The target is riboflavin kinase from Bacteria, possibly one domain of the full protein: MYQFWGKVRKSNQRGKKLGFPTANISLYRDIPEGIYISKTKIAERIYKSLTFIGIAKTFNEKKIQSETNILDFNANIYGKWISVELLKKIRNNQKFASSDELIAQMKKDAQAAREYFSNFPLSDDNRNVTPF
The binder is a 90-residue minibinder, and the first template is: EKKKEKVEIMVQVEPDGDISTLTIFVYVNNKLKLRKEIKVKNVTNKDVLKIIKKLVKKVTKGKKKVKIKKKVYKDDDGDIYYVVVIEILN

Predicted complex (target, then binder):
């Protein structure tokens, strides 16, 4: 599965206002779109996460971006380098008719991630030790 | 069947006045193998292409069949990304 590094960009805060803040990275790599269970390394710590891979259009260009919601995490990491490892794709990207539908789906995604990690806990290499 | 290998080289150029930070990434089969940061005064496109040419030469040395695709991107912050995808068939 894919691994990538990137510097966290300023978010547009839309996810934060919905209760799901994200760490956003521009990828410029051909990574399949979707919603993934992931693990995210920040400095010496590893976190459980959800990562969205999607195409954002600018005027004349498509660019592939990642948006990572880091579970049980609440700090400003703008401008910091992070590493993300995609573990399992859980669904394709979807359009939502309302914010309520988006929030409901994001709650389901977070539940799926927590269930995944209850069955596949972070390894000994990642528990209370220096990661990767 | 023949073994396939994919190598992705990215050089991210972050300008800051006269000095640019170049961050070099090399991925082999989707996994990061190298991350290196250097600072270059008054960097030019030619300087970055020289770095890429050396890396491509190293990756493709002794390989019979390679396919190389190159792209350059500029983001809204003014950073420039040189991306090279190398597919190797042995």
């Amino acid at each position: 599965m894919y691994q990538f590094w990137g510097k966290v960009r300023k978010s547009n805060q839309r996810g934060k206002k919905l209760g799901f803040p994200t760490a956003n990275i521009s990828l410029y790599r051909d990574i399949p779109e979707g919603i993934y269970i992931s693990k995210t390394k920040i400095a010496e710590r590893i976190y459980k996460s959800l990562t969205f891979i999607g195409i954002a259009k600018t005027f004349n260009e498509k660019k592939i971006q990642s948006e990572t919601n880091i579970l049980d995490f609440n700090a400003n990491i703008y401008g910091k380098w992070i590493s993300v490892e995609l573990l399992k794709k859980i669904r394709n990207n979807q359009k939502f008719a309302s914010s309520d539908e988006l929030i409901a789906q994001m709650k389901k995604d977070a539940q799926a991630a927590r269930e995944y990690f209850s069955n596949f806990p972070l390894s000994d290499d990642n528990r209370n030790v220096t990661p990767f | 069947e023949k073994k396939k290998e994919k190598v992705e080289i990215m050089v991210q150029v972050e300008p800051d006045g006269d000095i640019s930070t170049l961050t070099i990434f090399v991925y082999v089969n989707n996994k990061l193998k190298l991350r290196k940061e250097i600072k270059v005064k008054n960097v030019t496109n030619k300087d970055v292409l020289k770095i890429i040419k050396k890396l491509v030469k190293k990756v493709t040395k002794g390989k019979k069949k390679v396919k190389i695709k190159k792209k350059v991107y500029k983001d809204d912050d003014g950073d420039i990304y040189y991306v090279v995808v190398i597919e190797i068939l042995n």

Riboflavin kinase phosphorylates riboflavin (vitamin B2) to give FMN. All structures and rankings described here are computed predictions; nothing has been measured. The target site combines strand residues Gln3, Phe4, Trp5, Lys7, Ser26, Glu61, Lys63, Trp81 and Glu85 with loop residues Met1, Tyr2, Arg9, Tyr28 and Arg29. It offers aromatic surface for packing, and both positive and negative charges for salt bridges. The modelling cannot place the starting binder reliably on this site, so its contacts are unknown. Each variant below is compared with the template of the moment, which changes only when a variant ranks better.

The first variant is Tyr27Glu, on binder strand 2. It exchanges a large aromatic side chain for a shorter, negatively charged one. With no reliable pose for the template, what Tyr27 touches cannot be said. The variant ranks worse, and the template stays. Glu27 has no dependable placement either, so the contacts offer no explanation.

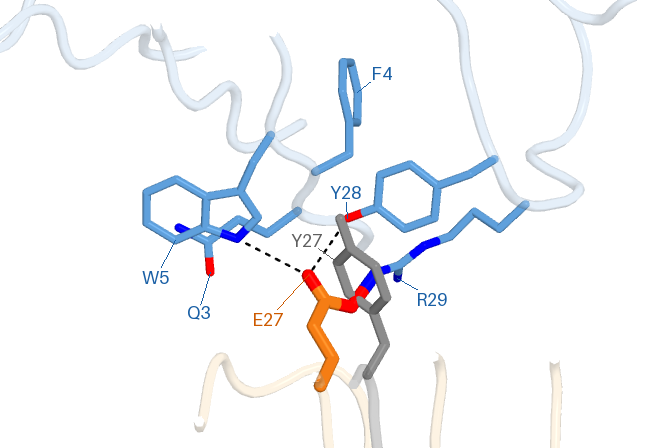
Tyr27Glu on the binder, with the old side chain in gray, the new one in orange and target residues Gln3, Phe4, Trp5, Tyr28 and Arg29 in blue. Each close-up shows one of several predicted models, with close polar atoms joined by dashes; the text counts only contacts that most of the models share.

Next comes Arg35Gly on binder strand 3, which removes a long, positively charged side chain altogether. The contacts of Arg35 are again unknown. The replacement is predicted to be neutral, and the template is kept. Gly35 also lacks a reliable pose, so this says little about what an arginine does here once the binder is docked.

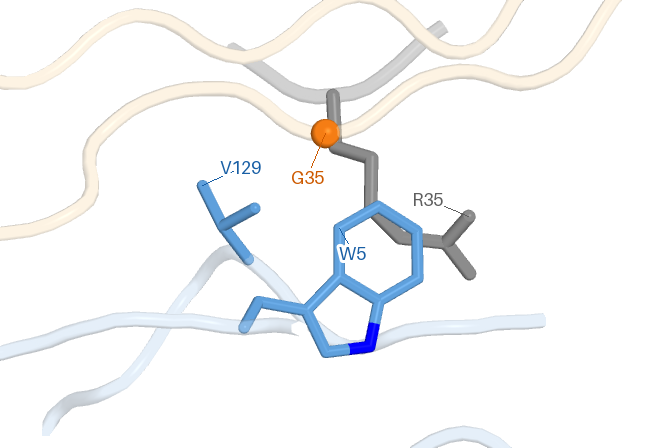
Arg35Gly on the binder, near target residues Trp5 and Val129.

Met10Glu, on binder strand 1, puts a negative charge where a flexible, nonpolar side chain was. Met10 has no dependable contacts to compare. A predicted gain follows, and Glu10 is carried forward in the new template. The binder can now be placed, with Glu10 lightly touching the target's Tyr28 and Arg29. Attraction between the acid and Arg29 is a plausible reason, though the contact is slight.

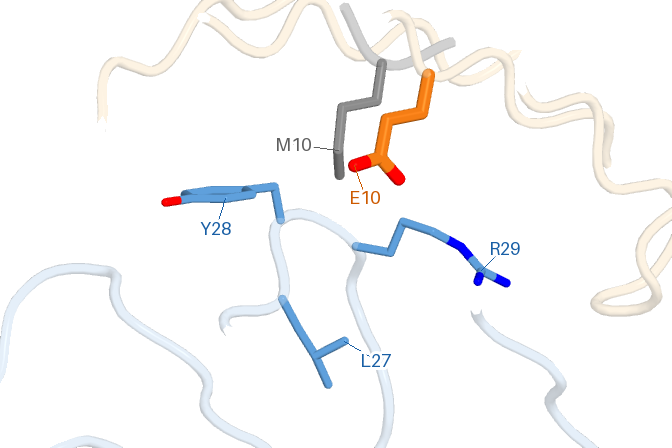
Met10Glu on the binder, beside target residues Leu27, Tyr28 and Arg29.

In this template, Phe25 on binder strand 2 packs against two target tryptophans, Trp5 and Trp81. Phe25Trp keeps the aromatic character but adds bulk. The variant ranks far worse, so Phe25 stays. No reliable pose remains; the larger ring system may simply not fit in the space that phenylalanine fills.

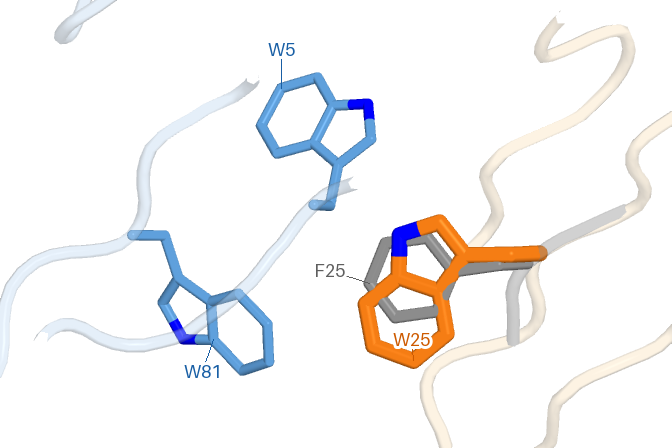
Phe25Trp on the binder, facing target residues Trp5 and Trp81.

The following variant combines Glu8Asp on binder strand 1 with Tyr73Phe on strand 4. Glu8 packs on the target's Arg29 and forms a salt bridge with it, while Tyr73 packs on the target's Tyr28. Together the replacements make no real difference to the ranking, and neither is kept. Asp8 only grazes Arg29, probably because its side chain is shorter, whereas Phe73 still packs on Tyr28.

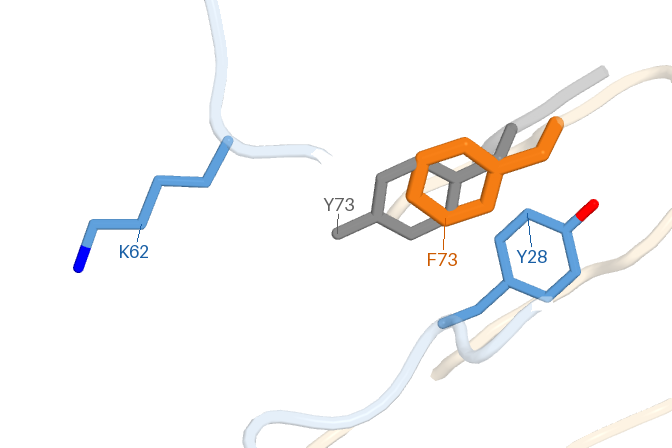
Tyr73Phe on the binder, near target residues Tyr28 and Lys62.

Tyr73Phe returns, now paired with Gln12Ile on binder strand 1. Gln12 lies against the target's Trp81, and Tyr73 against its Tyr28. The pair is far superior by the score, and both replacements enter the template. Ile12 and Phe73 keep those same partners, while the binder's Asp79 gains a salt bridge with the target's Lys7. A nonpolar isoleucine likely suits the face of Trp81 better than a polar glutamine, but the two changes are not separated here.

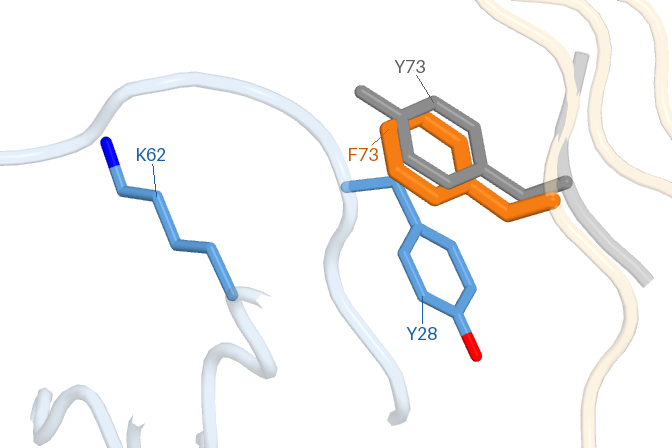
Tyr73Phe on the binder, shown with target residues Tyr28 and Lys62.

Two replacements on binder strand 3 come next: Leu32Val and Glu37Lys. Leu32 packs on the target's Trp5, and its backbone hydrogen-bonds to Gln3; Glu37 has no lasting contact. The variant ranks better, and both changes are carried forward. Val32 keeps the backbone bond and the packing on Trp5 and also packs on Gln3, while Lys37 lightly meets the target's Trp81. The smaller valine may sit more closely beside Gln3, but neither replacement can be credited alone.

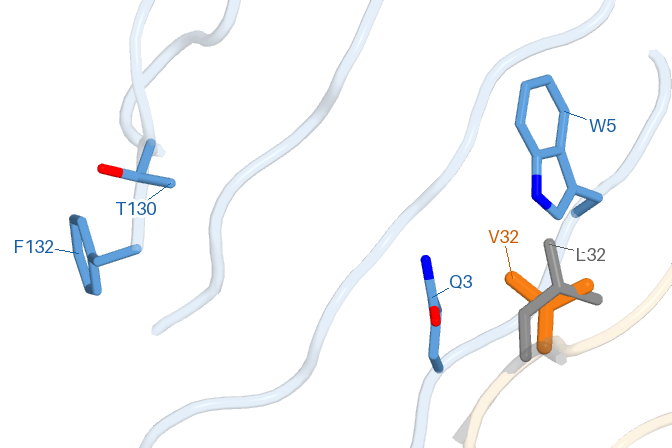
Leu32Val on the binder, near target residues Gln3, Trp5, Thr130 and Phe132.

Lys71Glu and Val72Thr, both on binder strand 4, are then tried together. One reverses a charge and the other makes a nonpolar side chain polar. Neither Lys71 nor Val72 has a steady target contact. The ranking hardly moves, and the template is unchanged. Glu71 and Thr72 find no steady partner either, which fits positions that lie outside the main interface.

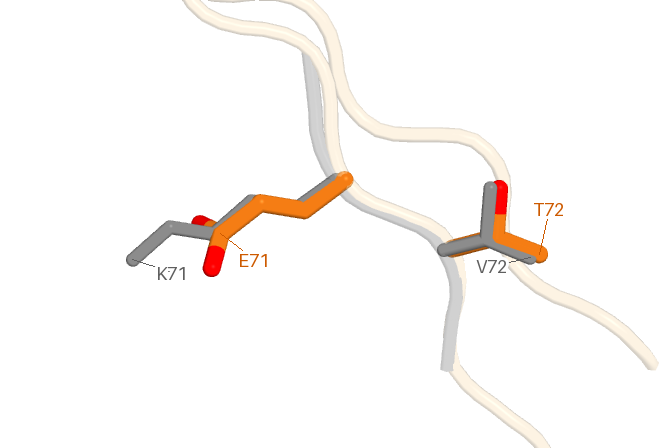
Lys71Glu and Val72Thr on the binder, with no target residue close enough to be drawn.

Lys71Glu is also tested alone, again starting from a lysine without a steady target contact. The variant ranks level with the template, which stays as it is. Glu71 makes no lasting contact, so even a full charge reversal appears to matter little at this spot.

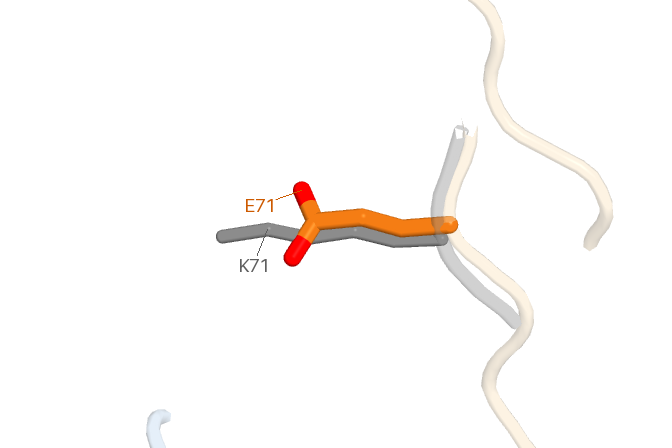
Lys71Glu alone on the binder, with no target residue near enough to be drawn.

Another double variant joins Lys31Ser on binder strand 3 to Tyr81Met on strand 5. Lys31 forms a salt bridge with the target's Glu85, and Tyr81 packs on the target's Ser26 and Tyr28. Together they are expected to hurt badly, and the template is retained. Ser31 only brushes Met1 and Gln3, Met81 keeps Tyr28 but not Ser26, and Val32 no longer packs on Gln3. A new contact between the binder's Glu10 and Arg29 does not make up for this. Loss of the charge pair with Glu85 is a likely contributor, but the shares of the two changes are unknown.

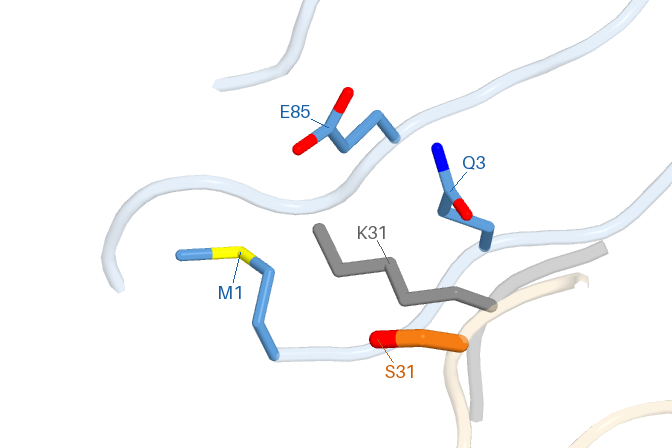
Lys31Ser on the binder, near target residues Met1, Gln3 and Glu85.

Glu8Trp exchanges the acid that pairs with the target's Arg29 for a large aromatic side chain. It is inferior by the score, and Glu8 remains. Trp8 packs on Arg29 and Asp30, and the binder's Glu10 now packs on Arg29 as well, yet the salt bridge is gone. Contact area alone probably does not replace the charge pairing.

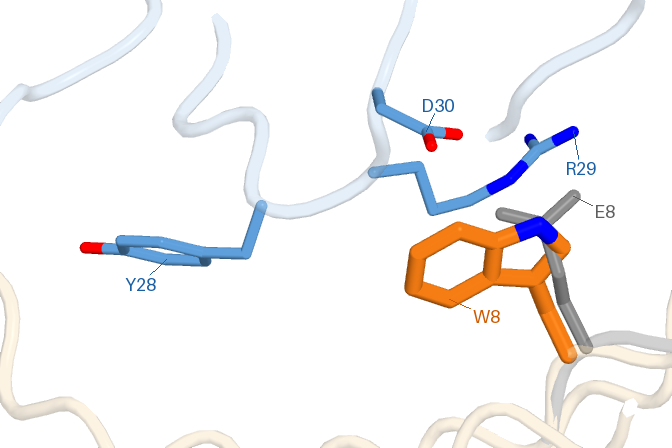
Glu8Trp on the binder, beside target residues Tyr28, Arg29 and Asp30.

Phe73Val trims the aromatic side chain that packs on the target's Tyr28. The ranking is essentially unchanged, and Phe73 stays. Val73 still packs on Tyr28. Elsewhere, the binder's Glu14 gains a hydrogen bond to the target's Trp81, and Lys71 packs on Tyr28 and hydrogen-bonds to its backbone. The surviving nonpolar contact may explain why the smaller side chain is tolerated.

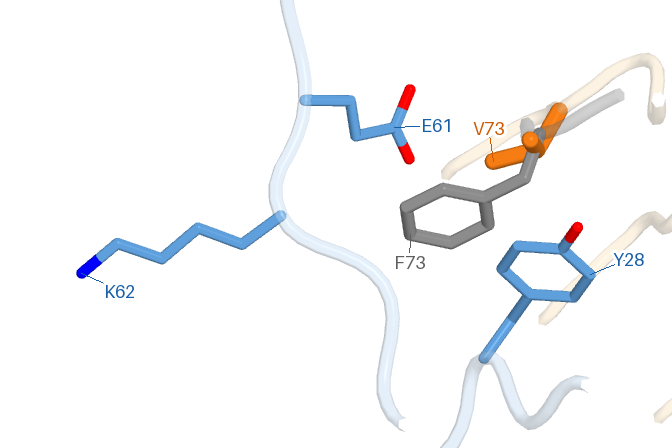
Phe73Val on the binder, near target residues Tyr28, Glu61 and Lys62.

Phe25Tyr and Arg35Lys are both mild on paper: one adds a hydroxyl to the ring, and the other keeps the positive charge. Phe25 packs on the target's Trp5 and Trp81, and Arg35 on Trp5. Even so, a large predicted loss results, and neither is adopted. Tyr25 and Lys35 keep the same packing partners, so the contacts do not explain the drop, nor do they show which change is responsible.

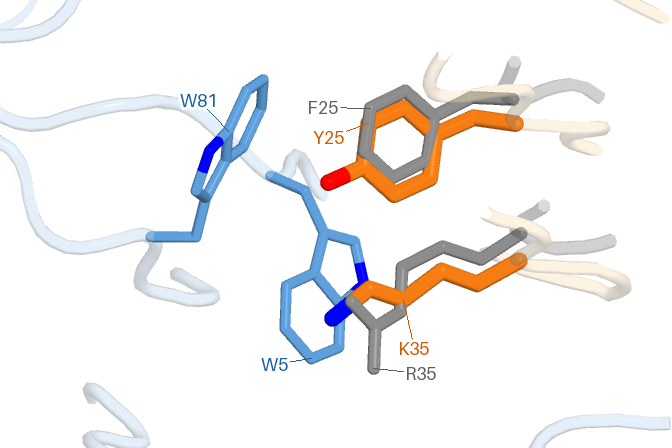
Phe25Tyr and Arg35Lys on the binder, with target residues Trp5 and Trp81.

Glu8Leu and Tyr27Ile replace two side chains with aliphatic ones. Glu8 holds its salt bridge with the target's Arg29. Tyr27 packs on Gln3, Phe4 and Arg29, and its side chain hydrogen-bonds to the backbone of Trp5. The variant ranks far worse, and the template is kept. The binder can no longer be placed reliably. Neither new side chain can supply the lost salt bridge or hydrogen bond, a likely reason for the result, though the two effects are not separated.

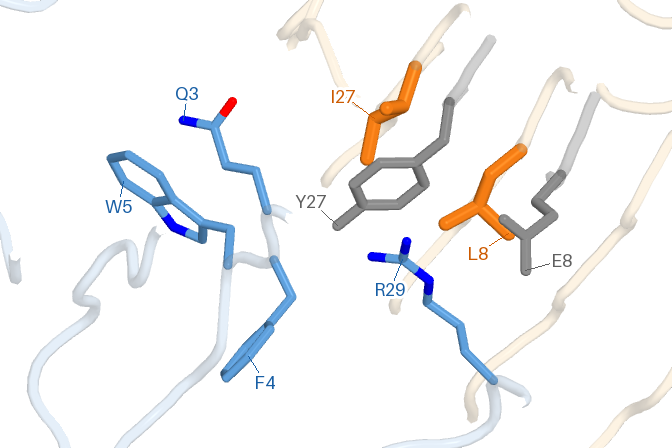
Glu8Leu and Tyr27Ile on the binder, around target residues Gln3, Phe4, Trp5 and Arg29.

Tyr81Trp enlarges the binder's aromatic side chain that packs on the target's Ser26 and Tyr28. It is predicted to leave binding about as it was, and Tyr81 stays. The new tryptophan packs on the target's Tyr28 and Trp81 but leaves Ser26. The binder's Glu10 gains packing on Arg29 and Glu14 a hydrogen bond to the target's Trp81, while Thr23 loses its packing there. These gains and losses may roughly cancel.

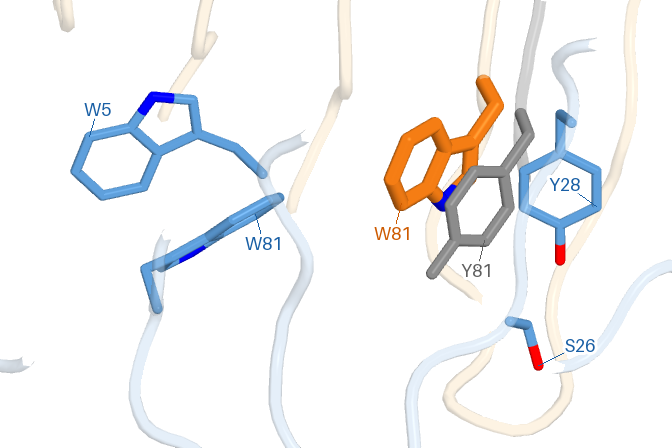
Tyr81Trp on the binder, near target residues Trp5, Ser26, Tyr28 and Trp81.

Phe25Met and Lys74Glu are made together, on binder strands 2 and 4. Phe25 packs on the target's Trp5 and Trp81; Lys74 only lightly touches Tyr28. The pair is expected to hurt severely, and the template stands. Met25 keeps Trp5 but loses Trp81. Glu74 packs on Tyr28 but lies near the target's Glu61, a like charge. Lys31 gives up its salt bridge with Glu85 for packing on Gln3, and packing by Val32 on Gln3 and Phe73 on Tyr28 disappears. New contacts from Glu14 to Trp81 and Lys70 to Asp30 do not compensate. Lost aromatic packing is one plausible cause, but the changes are not isolated.

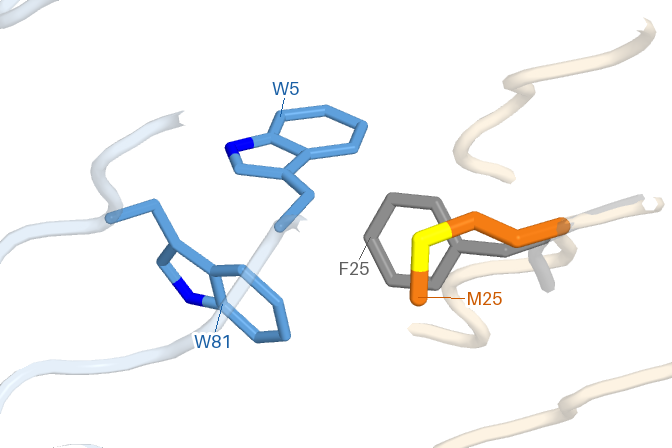
Phe25Met on the binder, facing target residues Trp5 and Trp81.

The best design overall is the template carrying Met10Glu, Gln12Ile, Leu32Val, Glu37Lys and Tyr73Phe, which ranks far better than the starting binder and has a confident predicted pose: EKKKEKVEIEVIVEPDGDISTLTIFVYVNNKVKLRKKIKVKNVTNKDVLKIIKKLVKKVTKGKKKVKIKKKVFKDDDGDIYYVVVIEILN

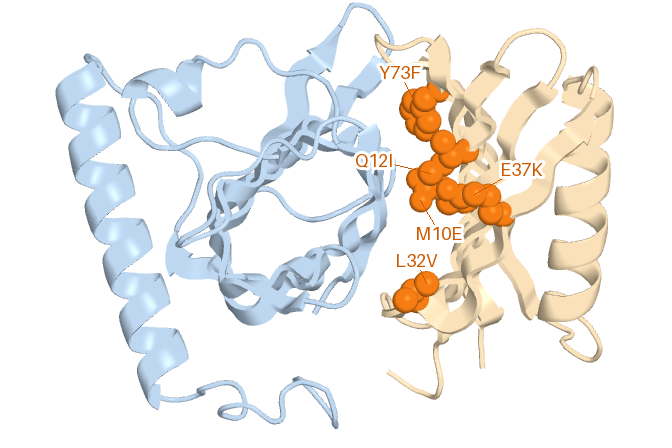
The whole complex, with the target in pale blue, the binder in pale orange and the side chains that differ from the start as orange spheres.

The predictions favor a binder that covers this target's aromatic surface and answers its charges. Phe25 is central, packing on Trp5 and Trp81. Tryptophan alone is strongly disfavored there, and tyrosine and methionine also fail, though each alongside a second change. Ile12 adds nonpolar packing on Trp81, and Val32 pairs through its backbone with Gln3 while packing on Trp5. Tyr27 combines packing with a side-chain hydrogen bond; glutamate ranks worse there, and isoleucine does much worse in a pair.

Near Arg29, position 8 favors an acid: glutamate forms the salt bridge, aspartate appears tolerated, tryptophan ranks worse, and leucine fails in a pair. Lys31 answers Glu85, Glu14 and Asp79 answer Lys7, and Asp76 answers Lys63. These charge pairs are worth keeping, although most are not tested by replacement.

Around Tyr28 there is more freedom. Position 73 accepts phenylalanine or valine, and position 81 accepts tyrosine or tryptophan. Position 71, away from the main contacts, tolerates a charge reversal. What to avoid is altering the snug aromatic contact at Phe25, giving up salt bridges for bulk or grease, and placing negative charge close to Glu61, with the last point resting only on a paired change.